Substitutions in a minibinder against a Strongyloidea Tudor domain-containing protein

The target is a Tudor domain-containing protein from Strongyloidea.

Target sequence: MGKVLFEDDWCKITPDHLSIKCYYFPIGKRKKIDSTMIRGVYYVVQDLSDQWYKVKGWGMAITPCWWACDTLRCCHGSSNTYYNVVIDCGEATYKGFTVMNIGEFLRQLKLVAPHALYLNELPF

Starting minibinder sequence: QSLYERFRSNVRQILYGDDRDEIWNAMLDIYVAQGADPSEFTERDFQYGLRFFRRNRRAIEAFLAQ

The predicted pose of the binder on its target:
Amino acid sequence: MGKVLFEDDWCKITPDHLSIKCYYFPIGKRKKIDSTMIRGVYYVVQDLSDQWYKVKGWGMAITPCWWACDTLRCCHGSSNTYYNVVIDCGEATYKGFTVMNIGEFLRQLKLVAPHALYLNELPF
Amino acid sequence: QSLYERFRSNVRQILYGDDRDEIWNAMLDIYVAQGADPSEFTERDFQYGLRFFRRNRRAIEAFLAQ
Repeated sequence: MGKVLFEDDWCKITPDHLSIKCYYFPIGKRKKIDSTMIRGVYYVVQDLSDQWYKVKGWGMAITPCWWACDTLRCCHGSSNTYYNVVIDCGEATYKGFTVMNIGEFLRQLKLVAPHALYLNELPF
Repeated sequence: QSLYERFRSNVRQILYGDDRDEIWNAMLDIYVAQGADPSEFTERDFQYGLRFFRRNRRAIEAFLAQ
């Protein structure tokens, strides 16, 4: 358990972990990801027109990505304050979730997972 | 059965099933398929999941219709 480096409604970063809130559809439990296991971090602004077929509000998508619950993910609007973040940590599926302050999120995550690949695109 | 098909099958069981134990097992399977420890799944989690399905029924039905 370390000090909280970043926290919003959908995630939390500590030195040892990235925690994804409401990960386990439909029961709302968080998933903790060891920061050392993060291989890739992919981020795109939420945009209803360009990404609707690649993302969903919760659970397993046809793309090999599991989405933590954000029931308004496709309905926040085209606001630049909401991002879809996708994590590759070597498990069977990518892990998708929402972040509002992407700049601060990335700055803090890079401190604890500097070894990971960071790209402004989806891996699928 | 692919992970996606397994997920859809479990969602269908929770949404349309009428046997509590079968619904419980479907919810548990979703949880463990994502790598979770089955011993961590509680009655509180189950009730939360039932409420989620009630609140989001139309969205879940739309998903299954795809």

Binding has not been measured, and every structure and effect described here is a computational prediction.

1. The variant M27->L/Q34->A/F52->Y/F63->V is far less likely to bind than the starting design, by the model. In the starting binder, M27 rests on target P26, Q34 hydrogen-bonds to target Y23, F52 lies against target F25, P26, W58, C69 and T71, and F63 meets target K56 and W58. Alanine cannot make that side-chain bond and valine has less reach than phenylalanine, but the variant has no reliable pose to show which change matters. The starting design remains the reference.

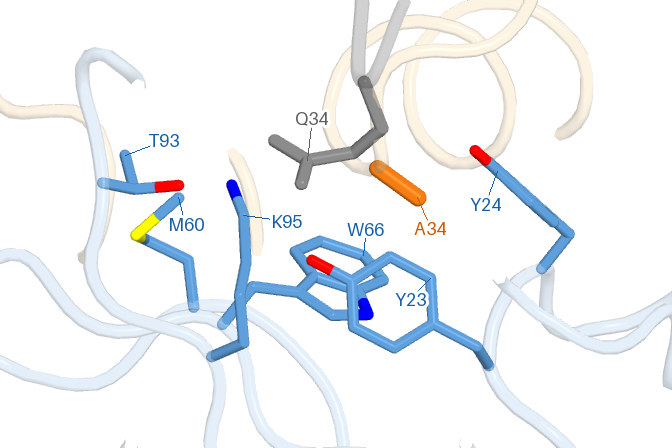
Binder Q34->A near target Y23, Y24 and W66, with the old side chain in gray, the new one in orange and target residues in blue. In every panel, a dashed line is a polar contact in that particular model; only those that persist from model to model count as bonds in the text.

2. Y31->E/D45->Y is predicted to be severely damaging and is not kept. Binder Y31, in helix 2, covers target Y24, I27 and K29, while D45, in helix 3, touches target I27 and forms a salt bridge with K29. The substitutions put a charge against largely nonpolar surface and remove an ion pair. Either could be responsible, and the model cannot place the variant with confidence.

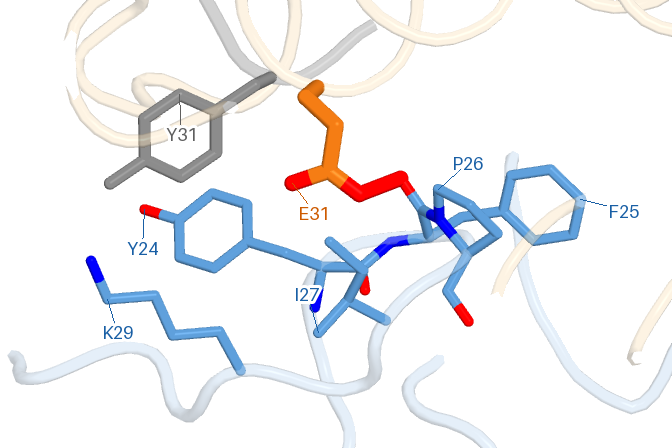
Binder Y31->E beside target Y24, I27 and K29.

3. With F52->Y alone, the binder is much less likely to bind, by the model. The helix 3 ring still reaches target F25 and W58 but leaves P26, C69 and T71. Binder F7 and V11 also lose target F25, and F7 loses W58, although F41 gains target P26. The added hydroxyl probably fits poorly in this nonpolar cluster, and it may account for much of the first variant's result. The reference keeps F52.

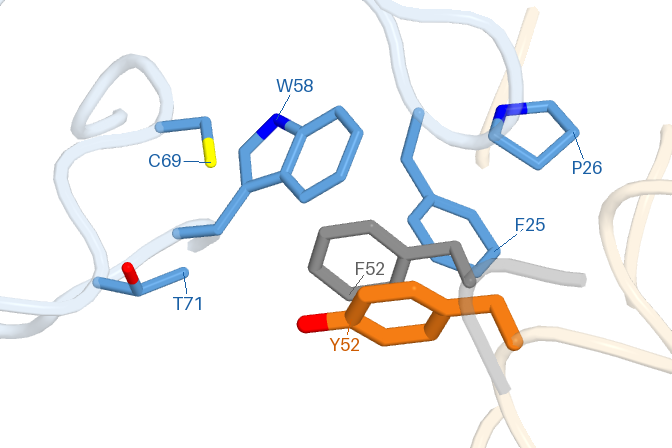
Binder F52->Y among target F25, P26, W58, C69 and T71.

4. L3->F/F7->A is predicted to be highly damaging, leaving the reference unchanged. In helix 1, binder L3 only grazes target M60, A92 and T93, whereas F7 nestles among target F25, W58, G59, M60 and W66. No dependable pose emerges. Removing so well surrounded a ring is the likelier cause, though the extra bulk at position 3 may contribute.

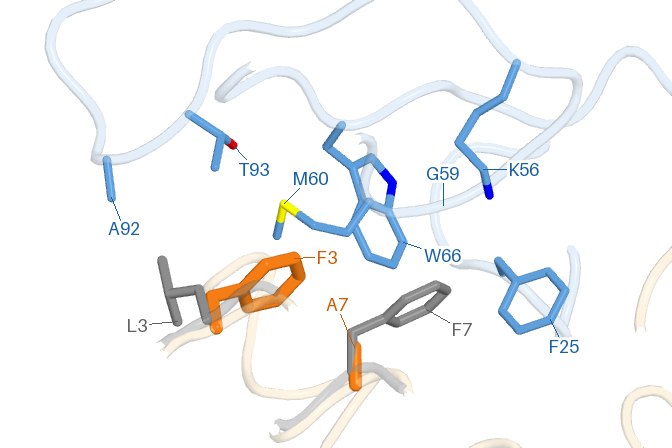
Binder F7->A and L3->F near target F25, M60, W66 and T93, with the variant laid onto the earlier design's pose.

5. For L3->F/F7->Y/F41->Y/F53->Y, the prediction is strongly damaging, and the variant is dropped. Besides F7 in its hydrophobic site, the substitutions affect binder F41, a loop residue on target I27, and F53, on target F25 and P26. Burying hydroxyls without hydrogen-bond partners is costly, which could explain the lack of a credible pose. However, L3->F is present again, and no single substitution can be blamed.

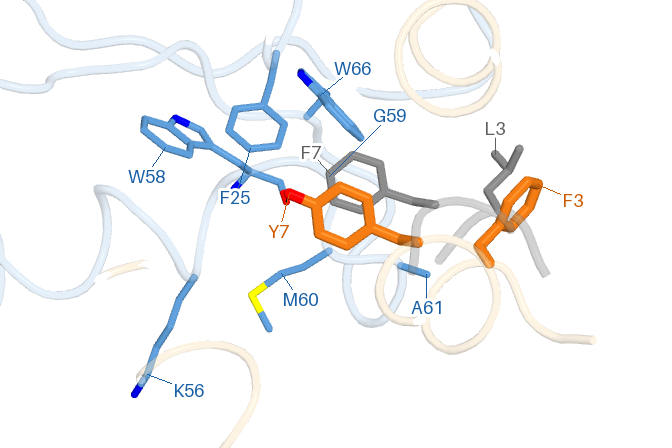
Binder F7->Y and L3->F near target F25, W58, M60 and W66.

6. Q1->M/E40->D is predicted to be advantageous and becomes the reference. Position 1 has no persistent target contact in either form, and the shorter acid at loop position 40 retains the backbone hydrogen bond to target K29. Elsewhere, binder L3 settles on target M60, A33 reaches target W66, and Q34 trades its bond to target Y23 for one to the backbone of F25. Binder V11 loses target F25, and F52 loses target C69. A small reseating of the binder may underlie the gain, which cannot be assigned to either substitution.

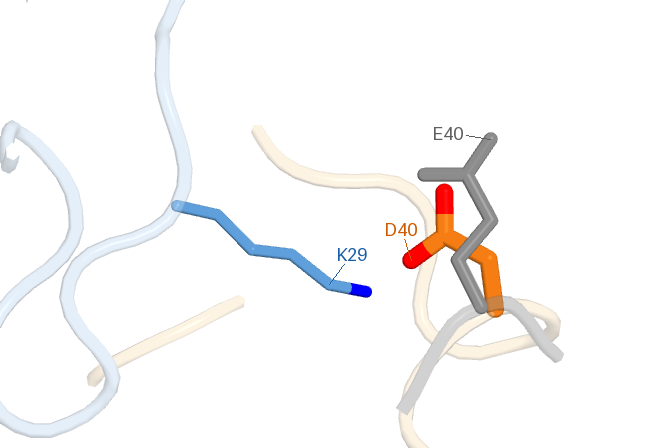
Binder E40->D beside target K29.

7. By the model, Q34->H/F41->L is less likely to bind than the new reference and is set aside. Binder H34 still meets target Y24 and W66 but loses both the packing and the backbone bond at F25. L41 holds target I27 and adds K29, while the bond from binder D40 to K29 disappears, as does the contact of A33 with target W66. Binder V11 and F52 recover earlier contacts, apparently too little to offset the lost hydrogen bonds.

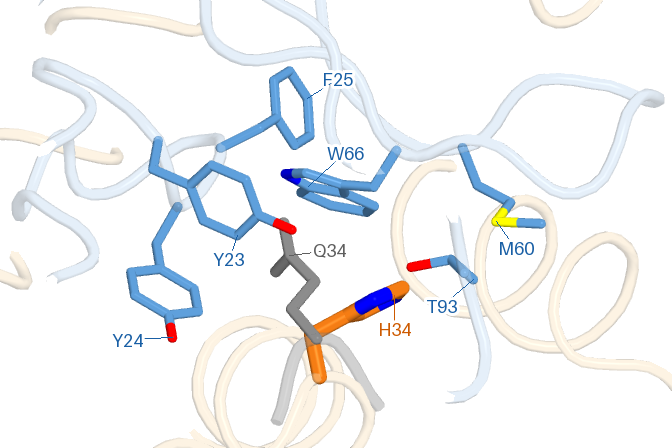
Binder Q34->H near target Y24, F25 and W66.

8. A36->G makes the binder more likely to bind, by the model, and is carried forward. Binder A36, in the loop after helix 2, leans on target Y24, which the glycine scarcely reaches. The contacts therefore do not explain the gain. Glycine allows backbone angles unfavorable for alanine and may ease the turn out of the helix.

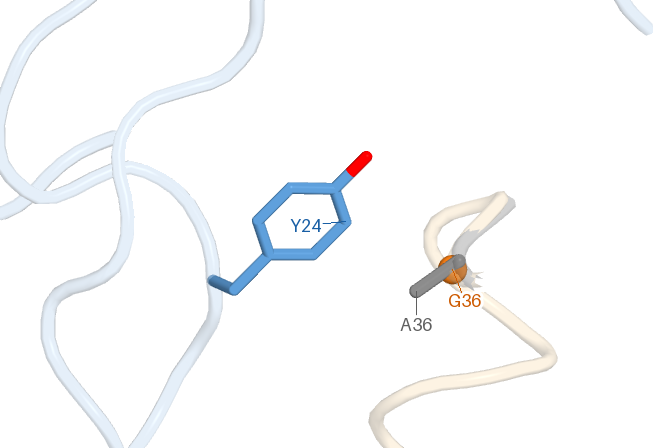
Binder A36->G beside target Y24.

9. The variant L3->I/S9->D/N10->D/R20->E is predicted to be advantageous and replaces the reference. Binder I3 keeps target M60 and adds T93, and Q34 gains a backbone hydrogen bond with target K31. Meanwhile binder F7, Y48 and I60 lose target G59, G28 and W58, respectively. Positions 9, 10 and 20 make no lasting target contact before or after. Their added negative charge might suit a site bordered by lysines, but its effect cannot be separated from that of the isoleucine.

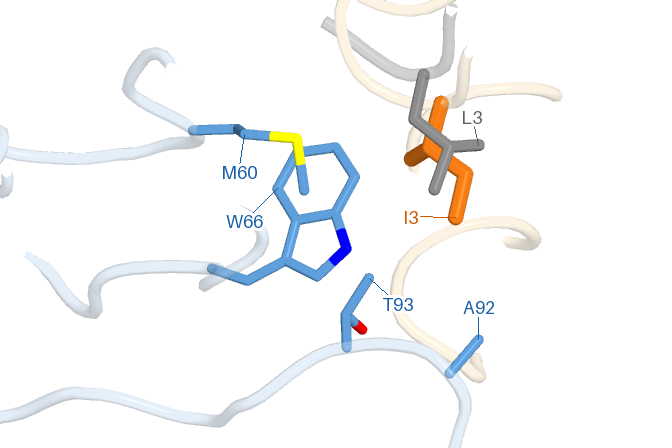
Binder L3->I near target M60, W66, A92 and T93.

10. On its own, F41->L is predicted to be very damaging, so F41 stays. As in variant 7, the leucine touches target K29 as well as I27. Here the pose shifts: binder I3 and Y4 leave target M60 for F25, and I3 also exchanges target T93 for W66. The phenyl ring may brace the binder's loop, and with it the orientation of the whole binder, in a way that leucine cannot.

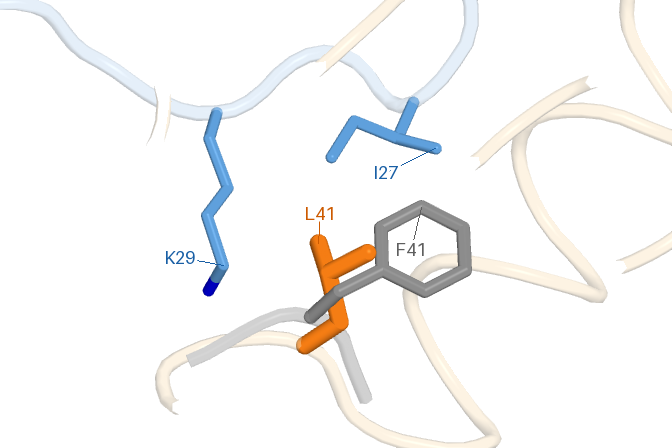
Binder F41->L near target I27 and K29, with the old binder laid onto the new pose.

11. The model rates Y4->L/D40->Y as far less likely to bind, and neither substitution is retained. Binder Y4 spans target M60, A61 and I62, whereas L4 merely brushes target F25. Y40 preserves the backbone bond to target K29 but cannot form the salt bridge that D40 makes in the current reference. Binder I30 also loses target W66. Both the lost aromatic packing and the lost charge are plausible causes.

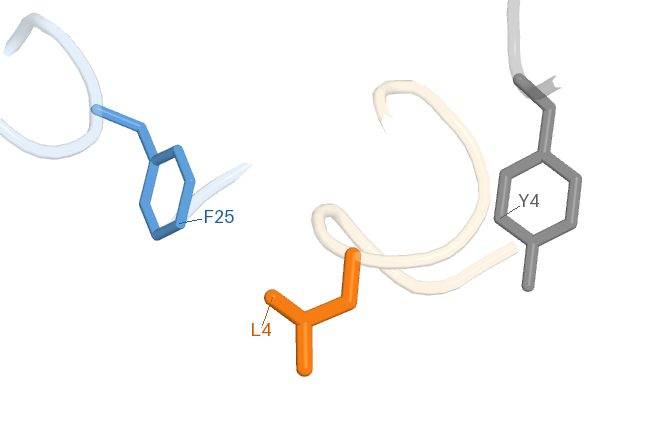
Binder Y4->L near target F25, with the old binder laid onto the new pose.

12. D45->E is predicted to be severely damaging, and the reference keeps its aspartate. Binder E45 still lies against target I27 and K29, but the salt bridge to K29 is gone. The charge is the same, so the extra methylene presumably misplaces the carboxylate. The tyrosine in variant 2 likewise gives up this ion pair.

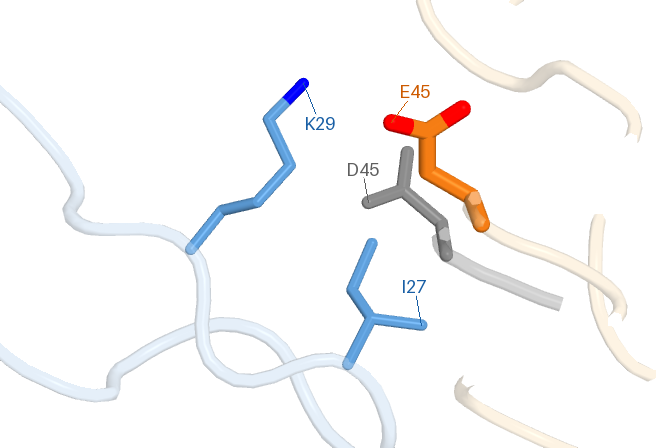
Binder D45->E beside target I27 and K29.

13. With Q34->W, binding becomes much less likely, by the model, and Q34 is retained. This helix 2 glutamine fits against target Y24, F25 and W66, with a hydrogen bond to the backbone of F25 and a backbone bond involving target K31. The variant has no trustworthy pose. An indole is probably too bulky here and, like the alanine and histidine tried earlier, a poor replacement for the amide.

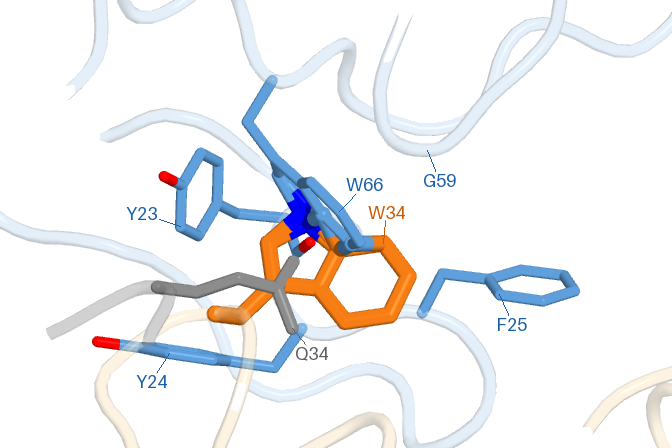
Binder Q34->W near target Y24, F25 and W66.

14. M27->D is predicted to be highly damaging and is not adopted. Both side chains touch target P26 from helix 2, and the only change elsewhere is that binder F7 regains target G59, so the contacts alone do not account for the result. A carboxylate against a nonpolar proline ring probably pays for shedding water, and aspartate also favors helices less than methionine does.

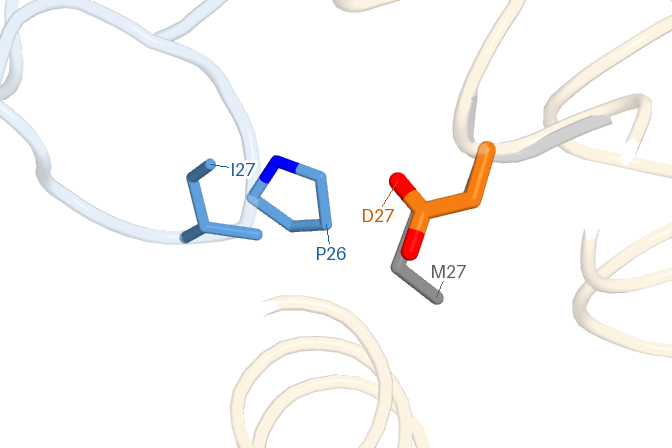
Binder M27->D beside target P26 and I27.

15. I3->L/Y31->L/G49->W/F63->I leaves the binder far less likely to bind, by the model, so the reference stands. It reverts position 3 and removes the binder's rings from target Y24, I27 and K29 (position 31) and target K56 (position 63). It also places tryptophan where binder G49 lies just within reach of target P26 and I27. Crowding there is plausible, but without a reliable pose the effects cannot be separated.

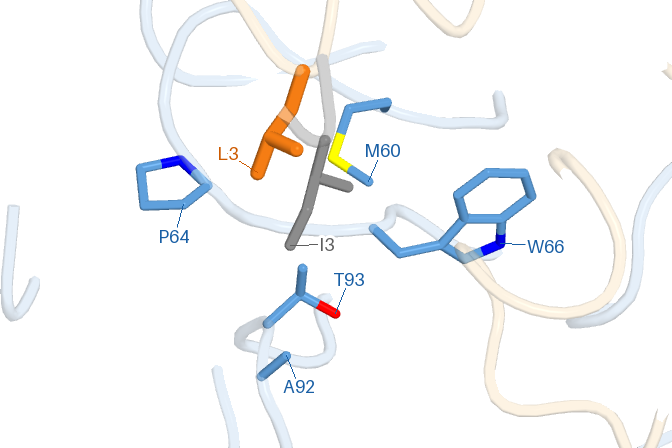
Binder I3->L near target M60, A92 and T93.

16. A strongly damaging effect is predicted for Q34->R/F52->L, which is discarded. Arginine replaces the binder's hydrogen-bonding amide with a longer, positive side chain, and leucine offers less surface than F52 to target F25, P26 and W58. The model finds no convincing placement. Other substitutions at each position are already predicted to be damaging alone, so either could be at fault.

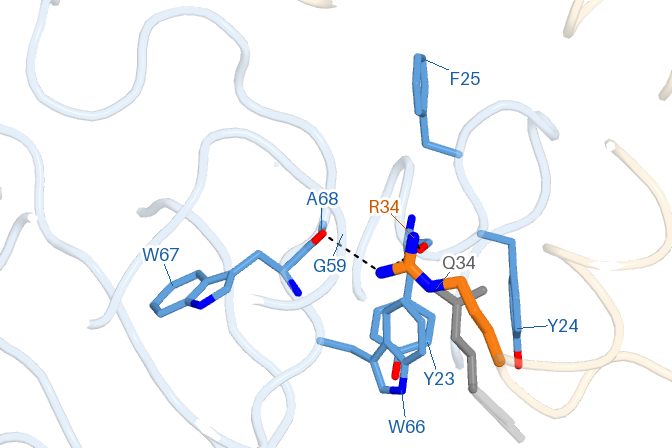
Binder Q34->R near target Y24, F25 and W66.

17. Y31->F/F63->G is much less likely to bind, by the model, and is not carried forward. Binder F31 keeps the tyrosine's contacts with target Y24, I27 and K29, while G63 no longer reaches target K56. Binder I3 and Y4 slip off target M60, I3 moves from target T93 to F25, and Y48 regains target G28. Glycine may weaken helix 3 and its packing against helix 1, although a role for the missing hydroxyl is not excluded.

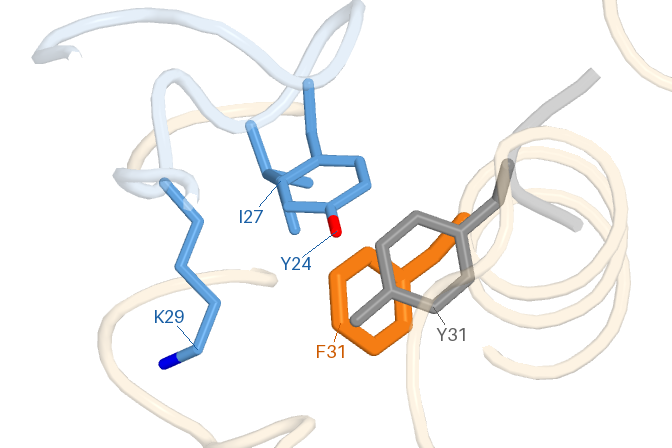
Binder Y31->F beside target Y24, I27 and K29.

The best design overall is variant 9, which carries Q1->M/L3->I/S9->D/N10->D/R20->E/A36->G/E40->D. By the model, it is far more likely to bind than the starting design, and its interface is predicted with confidence.

Final sequence: MSIYERFRDDVRQILYGDDEDEIWNAMLDIYVAQGGDPSDFTERDFQYGLRFFRRNRRAIEAFLAQ

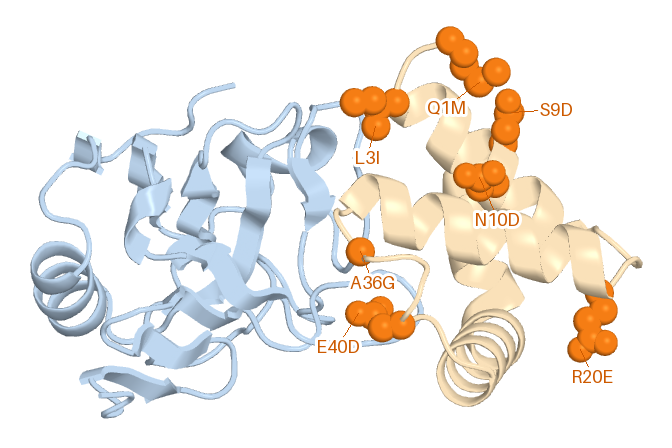
The final complex, with the target in pale blue, the binder in pale orange and the side chains that differ from the start as orange spheres.

The predictions favor a binder that surrounds the target loop from Y24 to K29, and the neighboring W58, M60 and W66, with hydrophobic side chains. Single substitutions support phenylalanine at binder positions 41 and 52 and methionine over aspartate at 27. Binder Y4, F7, Y31, F53 and F63 also appear worth keeping, though they change only in combination, and I30, A33 and Y48 complete the packing. The favored polar residues are specific: glutamine at 34, bonded to the backbone of target F25, and aspartate at 45, paired with target K29. Aspartate at 40, which shares that lysine, and isoleucine at 3, on target M60 and T93, both belong to variants predicted to be advantageous.

The predictions argue against a hydroxyl at binder position 52, leucine at 41, an acid at 27, a bulky ring at 34 and a longer acid at 45. Even conservative changes at these core contacts can be very damaging in the model. The predicted gains come from the margins of the binder, including glycine at loop position 36, with the aromatic core left intact.